Our target is an ArsR family transcriptional regulator.

Target sequence: MKQKENKSAFLKAFWDTPQLRVLDFLVHNYFFDYPLTEIARESNVGYSSLQKIFPQMIKIGILKKTRKVGKSDYYQADKDNSFFKRMIYLNLDLIGRTIENMDDEGNEEKEIVLRA

Starting minibinder: DMRLPRLMNKTADYLFKMREKGNKGLTKEFKKLFRKLQKADKKGDYSVVDEAMKELNELIEEAAQ

Predicted complex (target, then binder):
């Protein structure tokens, strides 16, 4: 059914879609740039799906092109974009709710455990 | 300063790793640090970032033992 029973805060709170998988990767990995092939691999989305998604992410300012290395273009989440900042904090709020529901030893009620 | 959100994410990652391994002591310590960072973030108090990085690194080293 699933790779593990646990999904990220975003995917648990919303839907498991290619768009949200890419966004989930970006909110955890915004200090470095990556080629699209690595974003696709780490997000667990097909490269062709990412090619359909990434132009809109550039347009709204979530992603920016940073450099070219050989034939590969590199992209980075724009941590200074106000829309993307709100997504970072939404993710942290969802994580914080999971931690708030844990006791001091890490036990929680019957819910899907968040994974980084 | 986006270093505080980054520390919160990393702390949570280790919290869940220690929980998965059954290390209750370190789970408690990472949870305590996350709550401290969460409070600082709500206040907009970014002066804690350097101290928090040091505390996180010490806990990570302990987790590696």

The structures and binding effects we discuss, however plausible, are computed rather than measured.

## Trial 1: Both contact helices

We begin with Arg19→Met and Glu20→His in the binder's first helix, and Lys31→Tyr and Phe34→Tyr in its second. The modelled interface deteriorates.

Arg19 and Lys31 had formed salt bridges with the target's Glu108 and Asp104, which their uncharged replacements cannot do. The binder also sits differently: position 34 leaves the target's Ile95, Gly96 and Ile99 for Tyr89 and Leu92. With so much moving, we cannot blame any single change. The starting design remains the template, meaning the best design so far, on which each trial builds.

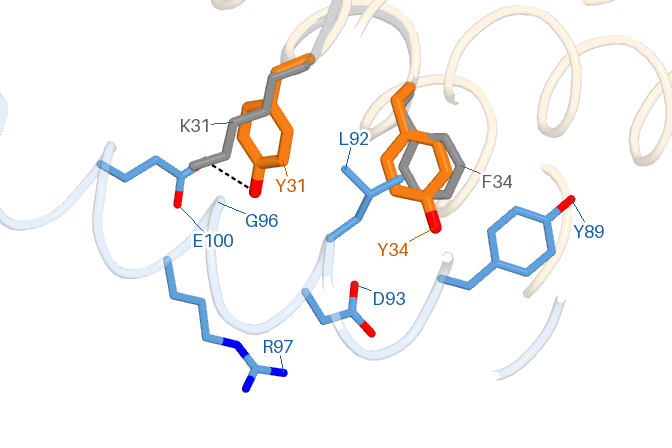
Lys31→Tyr and Phe34→Tyr near target Tyr89, Leu92, Gly96 and Glu100, with the old binder laid onto the new pose, old side chains gray, new ones orange and target residues blue. Throughout, dashed lines are the polar contacts of just the one model drawn; the discussion ignores those that don't recur across predictions.

## Trial 2: Along the first helix

Next come Arg6→Tyr and Glu20→Arg. Predicted binding is improved.

Position 6 keeps its backbone hydrogen bond to the target's Tyr30, but now lies against that residue as well as neighboring Phe31. An aromatic ring plausibly suits this aromatic loop. Arg20 only grazes target Asn6. Meanwhile, the binder's Met2 gains packing and a backbone hydrogen bond with Tyr30, and its Asn9 bonds to the backbone of target Val27. Both changes enter the template.

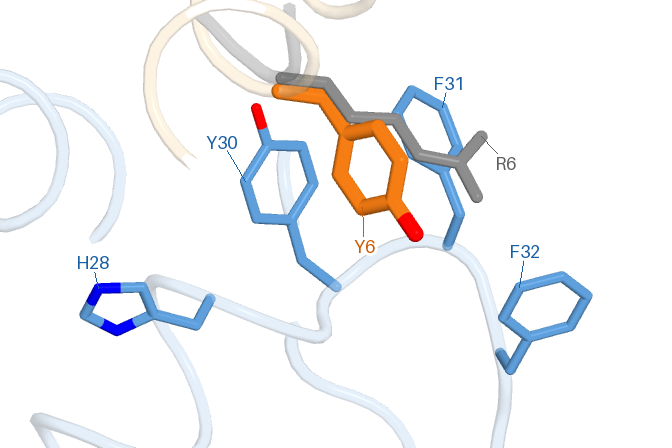
Arg6→Tyr beside target His28, Tyr30, Phe31 and Phe32.

## Trial 3: Branched side chains

Now we try Met2→Leu in the opening loop, with Pro5→Val and Phe16→Leu in the first helix. The predicted effect is strongly negative.

Leu2 reaches the target's Tyr89 but gives up Lys85 and Ile88, while Val5 adds target Leu92. Phe16 had spanned the target's Ile95, Thr98, Ile99 and Met102; leucine retains only Met102. Hydrogen bonds from the binder's Asn9 and Asp41 vanish too. These replacements are all hydrophobic, so shape and reach probably matter as well. We keep the template.

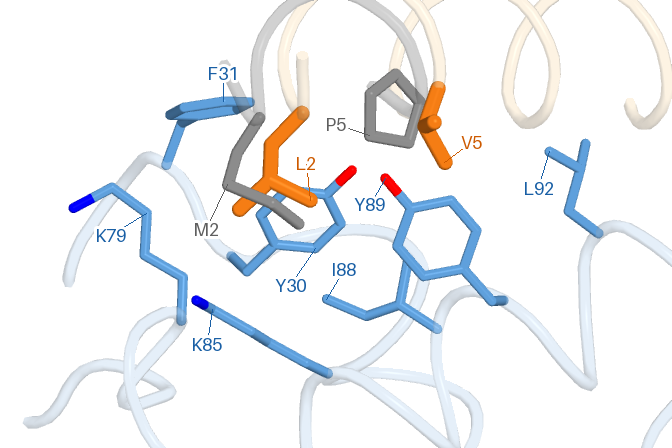
Met2→Leu and Pro5→Val with target Tyr30, Lys79, Lys85, Ile88, Tyr89 and Leu92.

## Trial 4: Positions 2, 9 and 16

With Met2→Gln, Asn9→Tyr and Phe16→Leu, predicted binding is reduced.

Tyr9, on the first helix, spreads across the target from Val27 and His28 to Leu92 and Ile95, trading asparagine's hydrogen bonds for one to the backbone of target Ile88. But Gln2 now packs against target Lys79 alone, and Leu16 scarcely reaches target Met102. Broader contact at one position does not guarantee a better design, and the template stays.

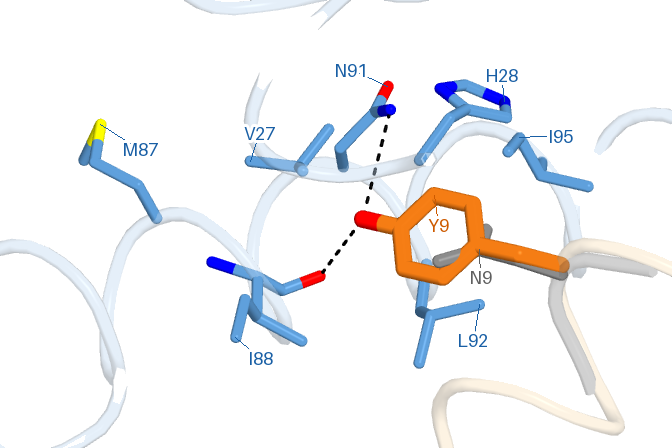
Asn9→Tyr among target Val27, His28, Ile88, Asn91, Leu92 and Ile95.

## Trial 5: A ring and a longer amide

This trial pairs Met2→Phe with Asn9→Gln. The predicted effect is negative.

Phe2 has the same neighbors as methionine but lacks the backbone hydrogen bond to target Tyr30. Gln9 keeps the target's His28 and Asn91 while losing the bond to the Val27 backbone. Either larger side chain may disturb the spacing these bonds need. Neither is carried forward.

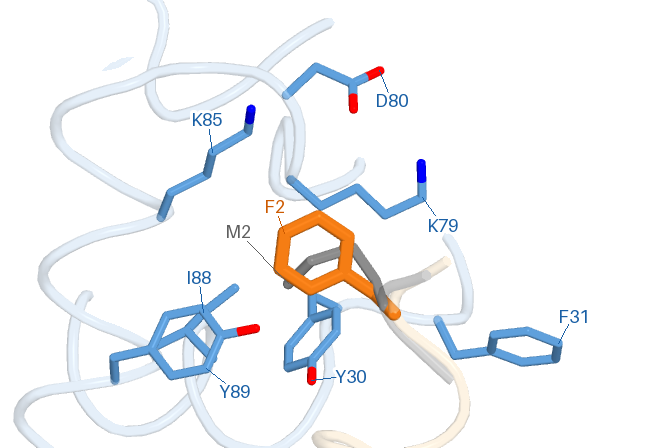
Met2→Phe near target Tyr30, Lys79, Lys85 and Ile88.

## Trial 6: Positions 15, 19 and 31

What about Leu15→Met and Arg19→Lys on the first helix, plus Lys31→Ile on the second? Predicted binding is essentially unchanged.

Met15 covers the target's Ile99 and Met102 just as leucine did. Lys19 loses the salt bridge to target Glu108, Ile31 makes only glancing contact, and the binder's Phe16 sheds much of its packing. However, its Arg35 now engages target Asp104 and the Met102 backbone, which may compensate. We stay with the template.

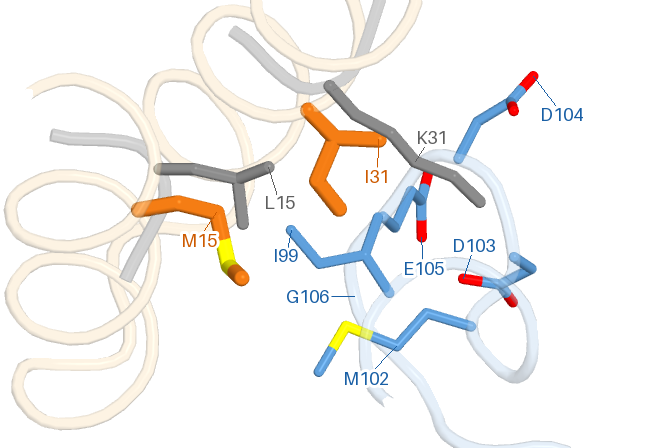
Lys31→Ile and Leu15→Met around target Ile99, Met102, Asp103 and Asp104.

## Trial 7: Smaller side chains

Here we make Arg3→Gly, early in the first helix, and Phe34→Ile in the second. The modelled interface deteriorates sharply.

Without a side chain, position 3 hardly meets target Phe31, and glycine may also loosen the helix. Ile34 holds on to the target's Ile99 but not Ile95 or Gly96. A glycine such as Gly96 leaves a shallow hollow on a helix, which a broad ring probably covers better. Either change could be responsible, and both are dropped.

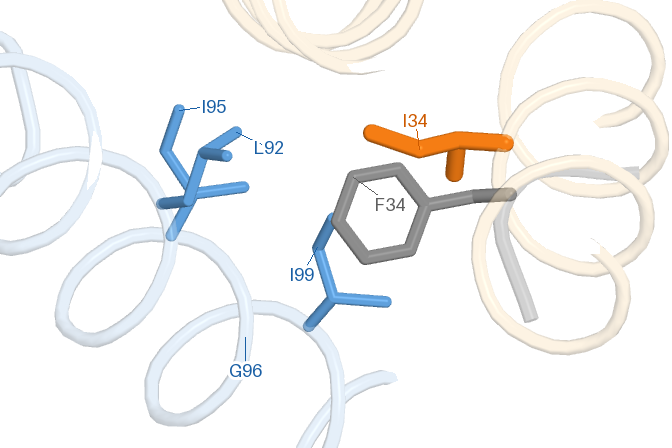
Phe34→Ile facing target Leu92, Ile95, Gly96 and Ile99.

## Trial 8: Positions 13, 28 and 30

Asp13→Lys in the first helix, with Lys28→Arg and Phe30→Leu in the second, leaves predicted binding about the same.

Asp13 had merely brushed target His28, and Lys28 had rested against target Asp104; neither replacement makes lasting contact. Binder position 30 has none before or after. These peripheral sites appear tolerant, and the template is retained.

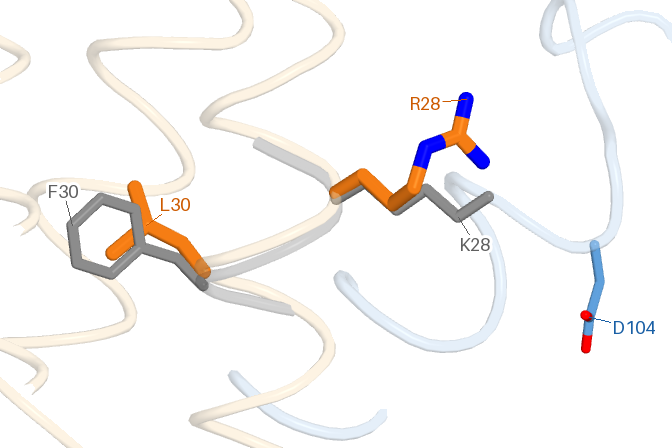
Lys28→Arg and Phe30→Leu, shown with target Asp104.

## Trial 9: The opening loop and second helix

We combine Met2→Gln, Lys31→His, Phe34→Leu and Asp41→Val. Predicted binding is greatly reduced.

This binder cannot be placed reliably, so we have no new contacts to interpret. In the template, Met2 lies by target Tyr30, Lys31 and Phe34 meet target Ile99, and Asp41 hydrogen-bonds to target Tyr89. Disturbing such widely spread contacts together may leave too little to orient the binder. We keep none of these changes.

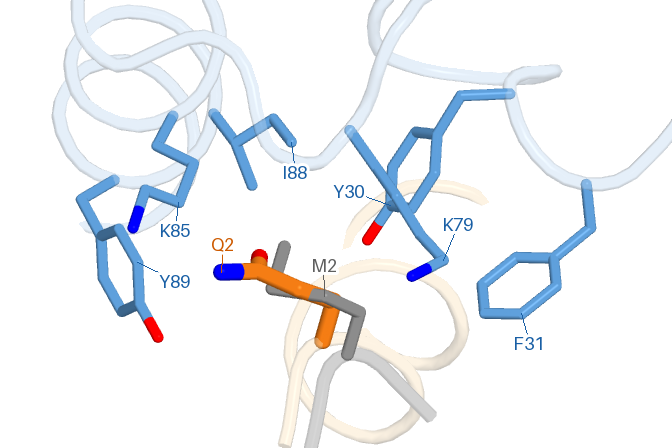
Met2→Gln with target Tyr30, Lys79, Lys85 and Ile88.

## Trial 10: Tyrosines and a serine

The next changes are Met2→Tyr, Pro5→Tyr, Asp13→Ser and Arg19→Tyr. Their predicted effect is strongly negative.

Tyr5 gains a hydrogen bond to target Tyr89, but Tyr2 lets go of the target's Tyr30, Lys85 and Ile88. Ser13 has no stable partner, and Tyr19 forfeits arginine's salt bridge. The binder's Tyr6 and Asn9 also lose their bonds to target Tyr30 and Val27. Perhaps bulky rings displace the start of the first helix, a cost that new salt bridges to target Asp103 do not repay. The template stands.

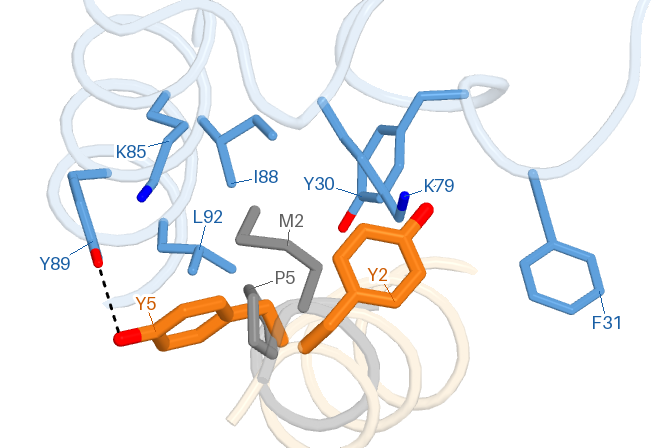
Met2→Tyr and Pro5→Tyr near target Tyr30, Phe31, Lys79, Tyr89 and Leu92.

## Trial 11: Exchanging arginines

Take Arg19→His on the first helix and Arg35→Tyr on the second. The predicted effect is roughly neutral.

His19 stays against target Met102 but loses the salt bridge to Glu108. Tyr35 settles against target Ile99, whereas arginine had no consistent contact. The binder's Lys31 swaps its bond to the Met102 backbone for a salt bridge with target Asp103. Gains and losses may cancel, and neither change is adopted.

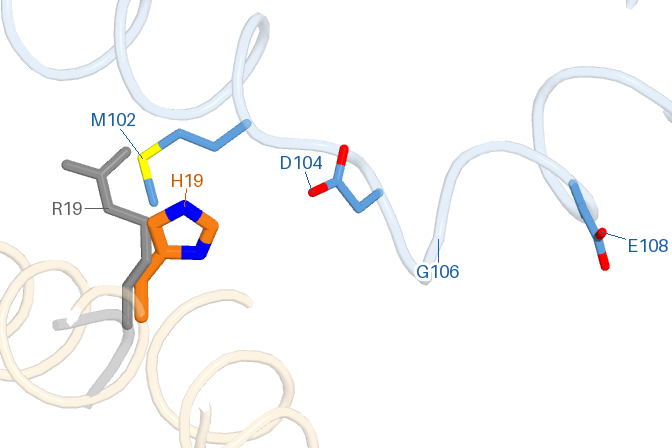
Arg19→His beside target Met102, Gly106 and Glu108.

## Trial 12: The middle of the second helix

Now Arg35→Tyr returns, alongside Phe34→Trp and Gln38→Arg. The modelled interface improves.

Trp34 lays a larger ring over the same target patch of Ile95, Gly96 and Ile99, and Tyr35 again meets Ile99. Gln38 had only skimmed Gly96, but the longer, positive arginine forms a salt bridge with target Glu100. The combination plausibly extends hydrophobic cover and pairs charges at its edge, though we cannot separate the contributions. All three join the template.

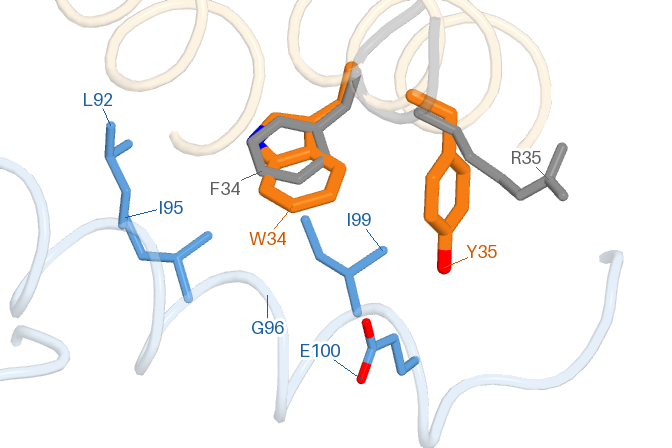
Phe34→Trp and Arg35→Tyr with target Ile95, Gly96, Ile99 and Glu100.

## Trial 13: The first and third helices

We make Arg3→Met and Lys10→Ile in the first helix, and Met53→Glu and Glu58→Ala in the third. The predicted effect is positive.

Met3 takes over arginine's contact with target Phe31, a reasonable partner for a nonpolar chain. The other changed positions make no sustained target contact before or after. Elsewhere, the binder's Lys31 gains a salt bridge and its Tyr35 a hydrogen bond, both with target Asp103, while Lys31 loses its bond to the target's Met102 backbone. The contacts do not reveal which change helps. All four go into the template.

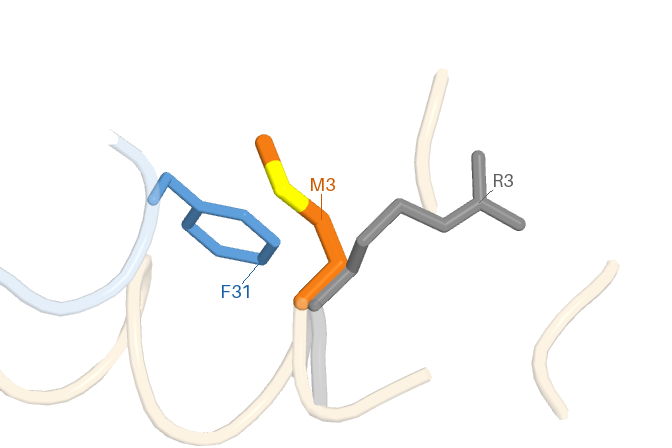
Arg3→Met next to target Phe31.

## Trial 14: Positions 1 and 6

With Asp1→Ile in the opening loop and Tyr6→Leu in the first helix, the modelled interface deteriorates markedly.

Position 1 gives up only a faint contact with target Lys79. Leu6 still meets the target's Tyr30, but loses both the backbone hydrogen bond to it and the packing with Phe31. Arginine and tyrosine both supported those contacts, so leucine's shape may fit poorly, although Ile1 could contribute too. We return to the template.

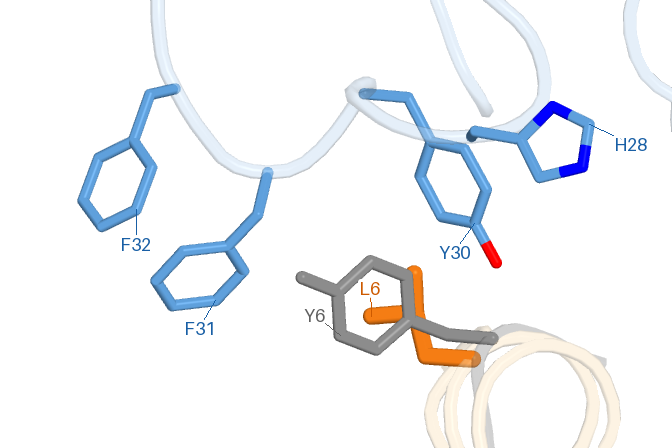
Tyr6→Leu beside target His28, Tyr30, Phe31 and Phe32.

## Trial 15: Positions 6, 9 and 20

Consider Tyr6→Met, Asn9→Gln and Arg20→Glu, all on the first helix. Predicted binding is sharply reduced.

Met6 preserves the backbone hydrogen bond to target Tyr30 but no longer packs against it. Gln9 again misses the backbone of target Val27, suggesting that the shorter amide fits better. Glu20 abandons the hydrogen bond that Arg20 makes to target Asn6 in this template. The binder's Met2 also loses its bond to Tyr30. These changes are set aside.

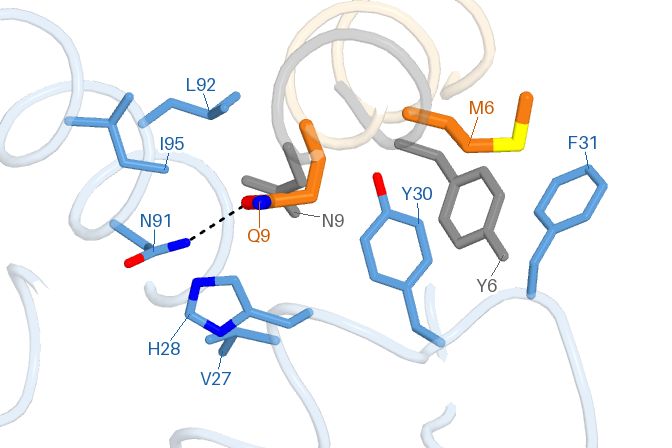
Asn9→Gln and Tyr6→Met among target Val27, His28, Tyr30, Phe31 and Asn91.

## Trial 16: Exchanging aspartates

Here we pair Asp1→Met in the opening loop with Asp41→Phe in the second helix. The predicted effect is negative.

Met1 finds no stable partner. Phe41 rests on the target's Tyr89 and Leu92 but cannot reproduce aspartate's hydrogen bond to Tyr89, and the binder's Pro5 shifts from that tyrosine to target Ile88. Extra hydrophobic contact may be a poor exchange for a well-placed polar bond. The template is kept.

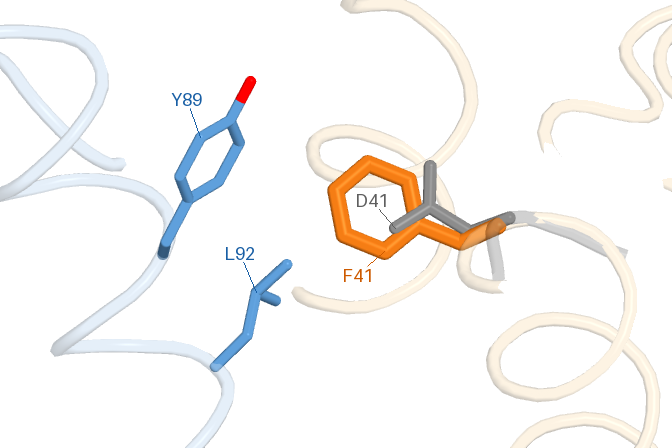
Asp41→Phe with target Tyr89 and Leu92.

## What this target wants

The best design overall comes from trial 13, carrying Arg3→Met, Arg6→Tyr, Lys10→Ile, Glu20→Arg, Phe34→Trp, Arg35→Tyr, Gln38→Arg, Met53→Glu and Glu58→Ala. Its predicted binding is greatly improved over the start, and its interface is modelled with confidence.

Final minibinder: DMMLPYLMNITADYLFKMRRKGNKGLTKEFKKLWYKLRKADKKGDYSVVDEAEKELNALIEEAAQ

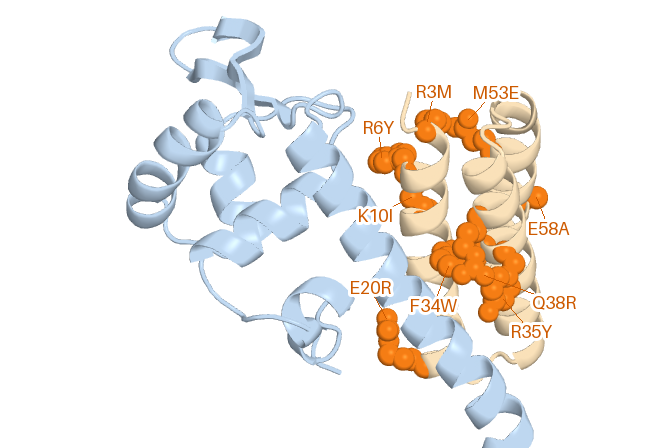
The final complex, with the target pale blue, the binder pale orange and side chains that differ from the start as orange spheres.

Along the target helix from Leu92 to Met102, the predictions favor broad hydrophobic cover: aromatic rings at binder positions 16 and 34, supported by Pro5, Met8, Ala12 and Leu15. At the target's Tyr30 and Phe31 loop, they favor flexible methionines at binder positions 2 and 3 and tyrosine at 6, with backbone hydrogen bonds intact.

Around these patches, they favor matched polar partners: the binder's short Asn9 for target Val27 and Asn91, Asp41 for target Tyr89, and Arg20 for target Asn6. The binder's Arg19, Lys31, Tyr35 and Arg38 meet the target's acidic Glu100, Asp103 and Glu105, although positions 19 and 31 tolerate some variation.

Because the changes came in groups, each individual preference is an inference. Still, the predictions argue against shrinking the binder's rings at 16 and 34, replacing Met2, enlarging Asn9, or making Asp41 hydrophobic. They favor adding packing while preserving the hydrogen bonds around the target's aromatic loop.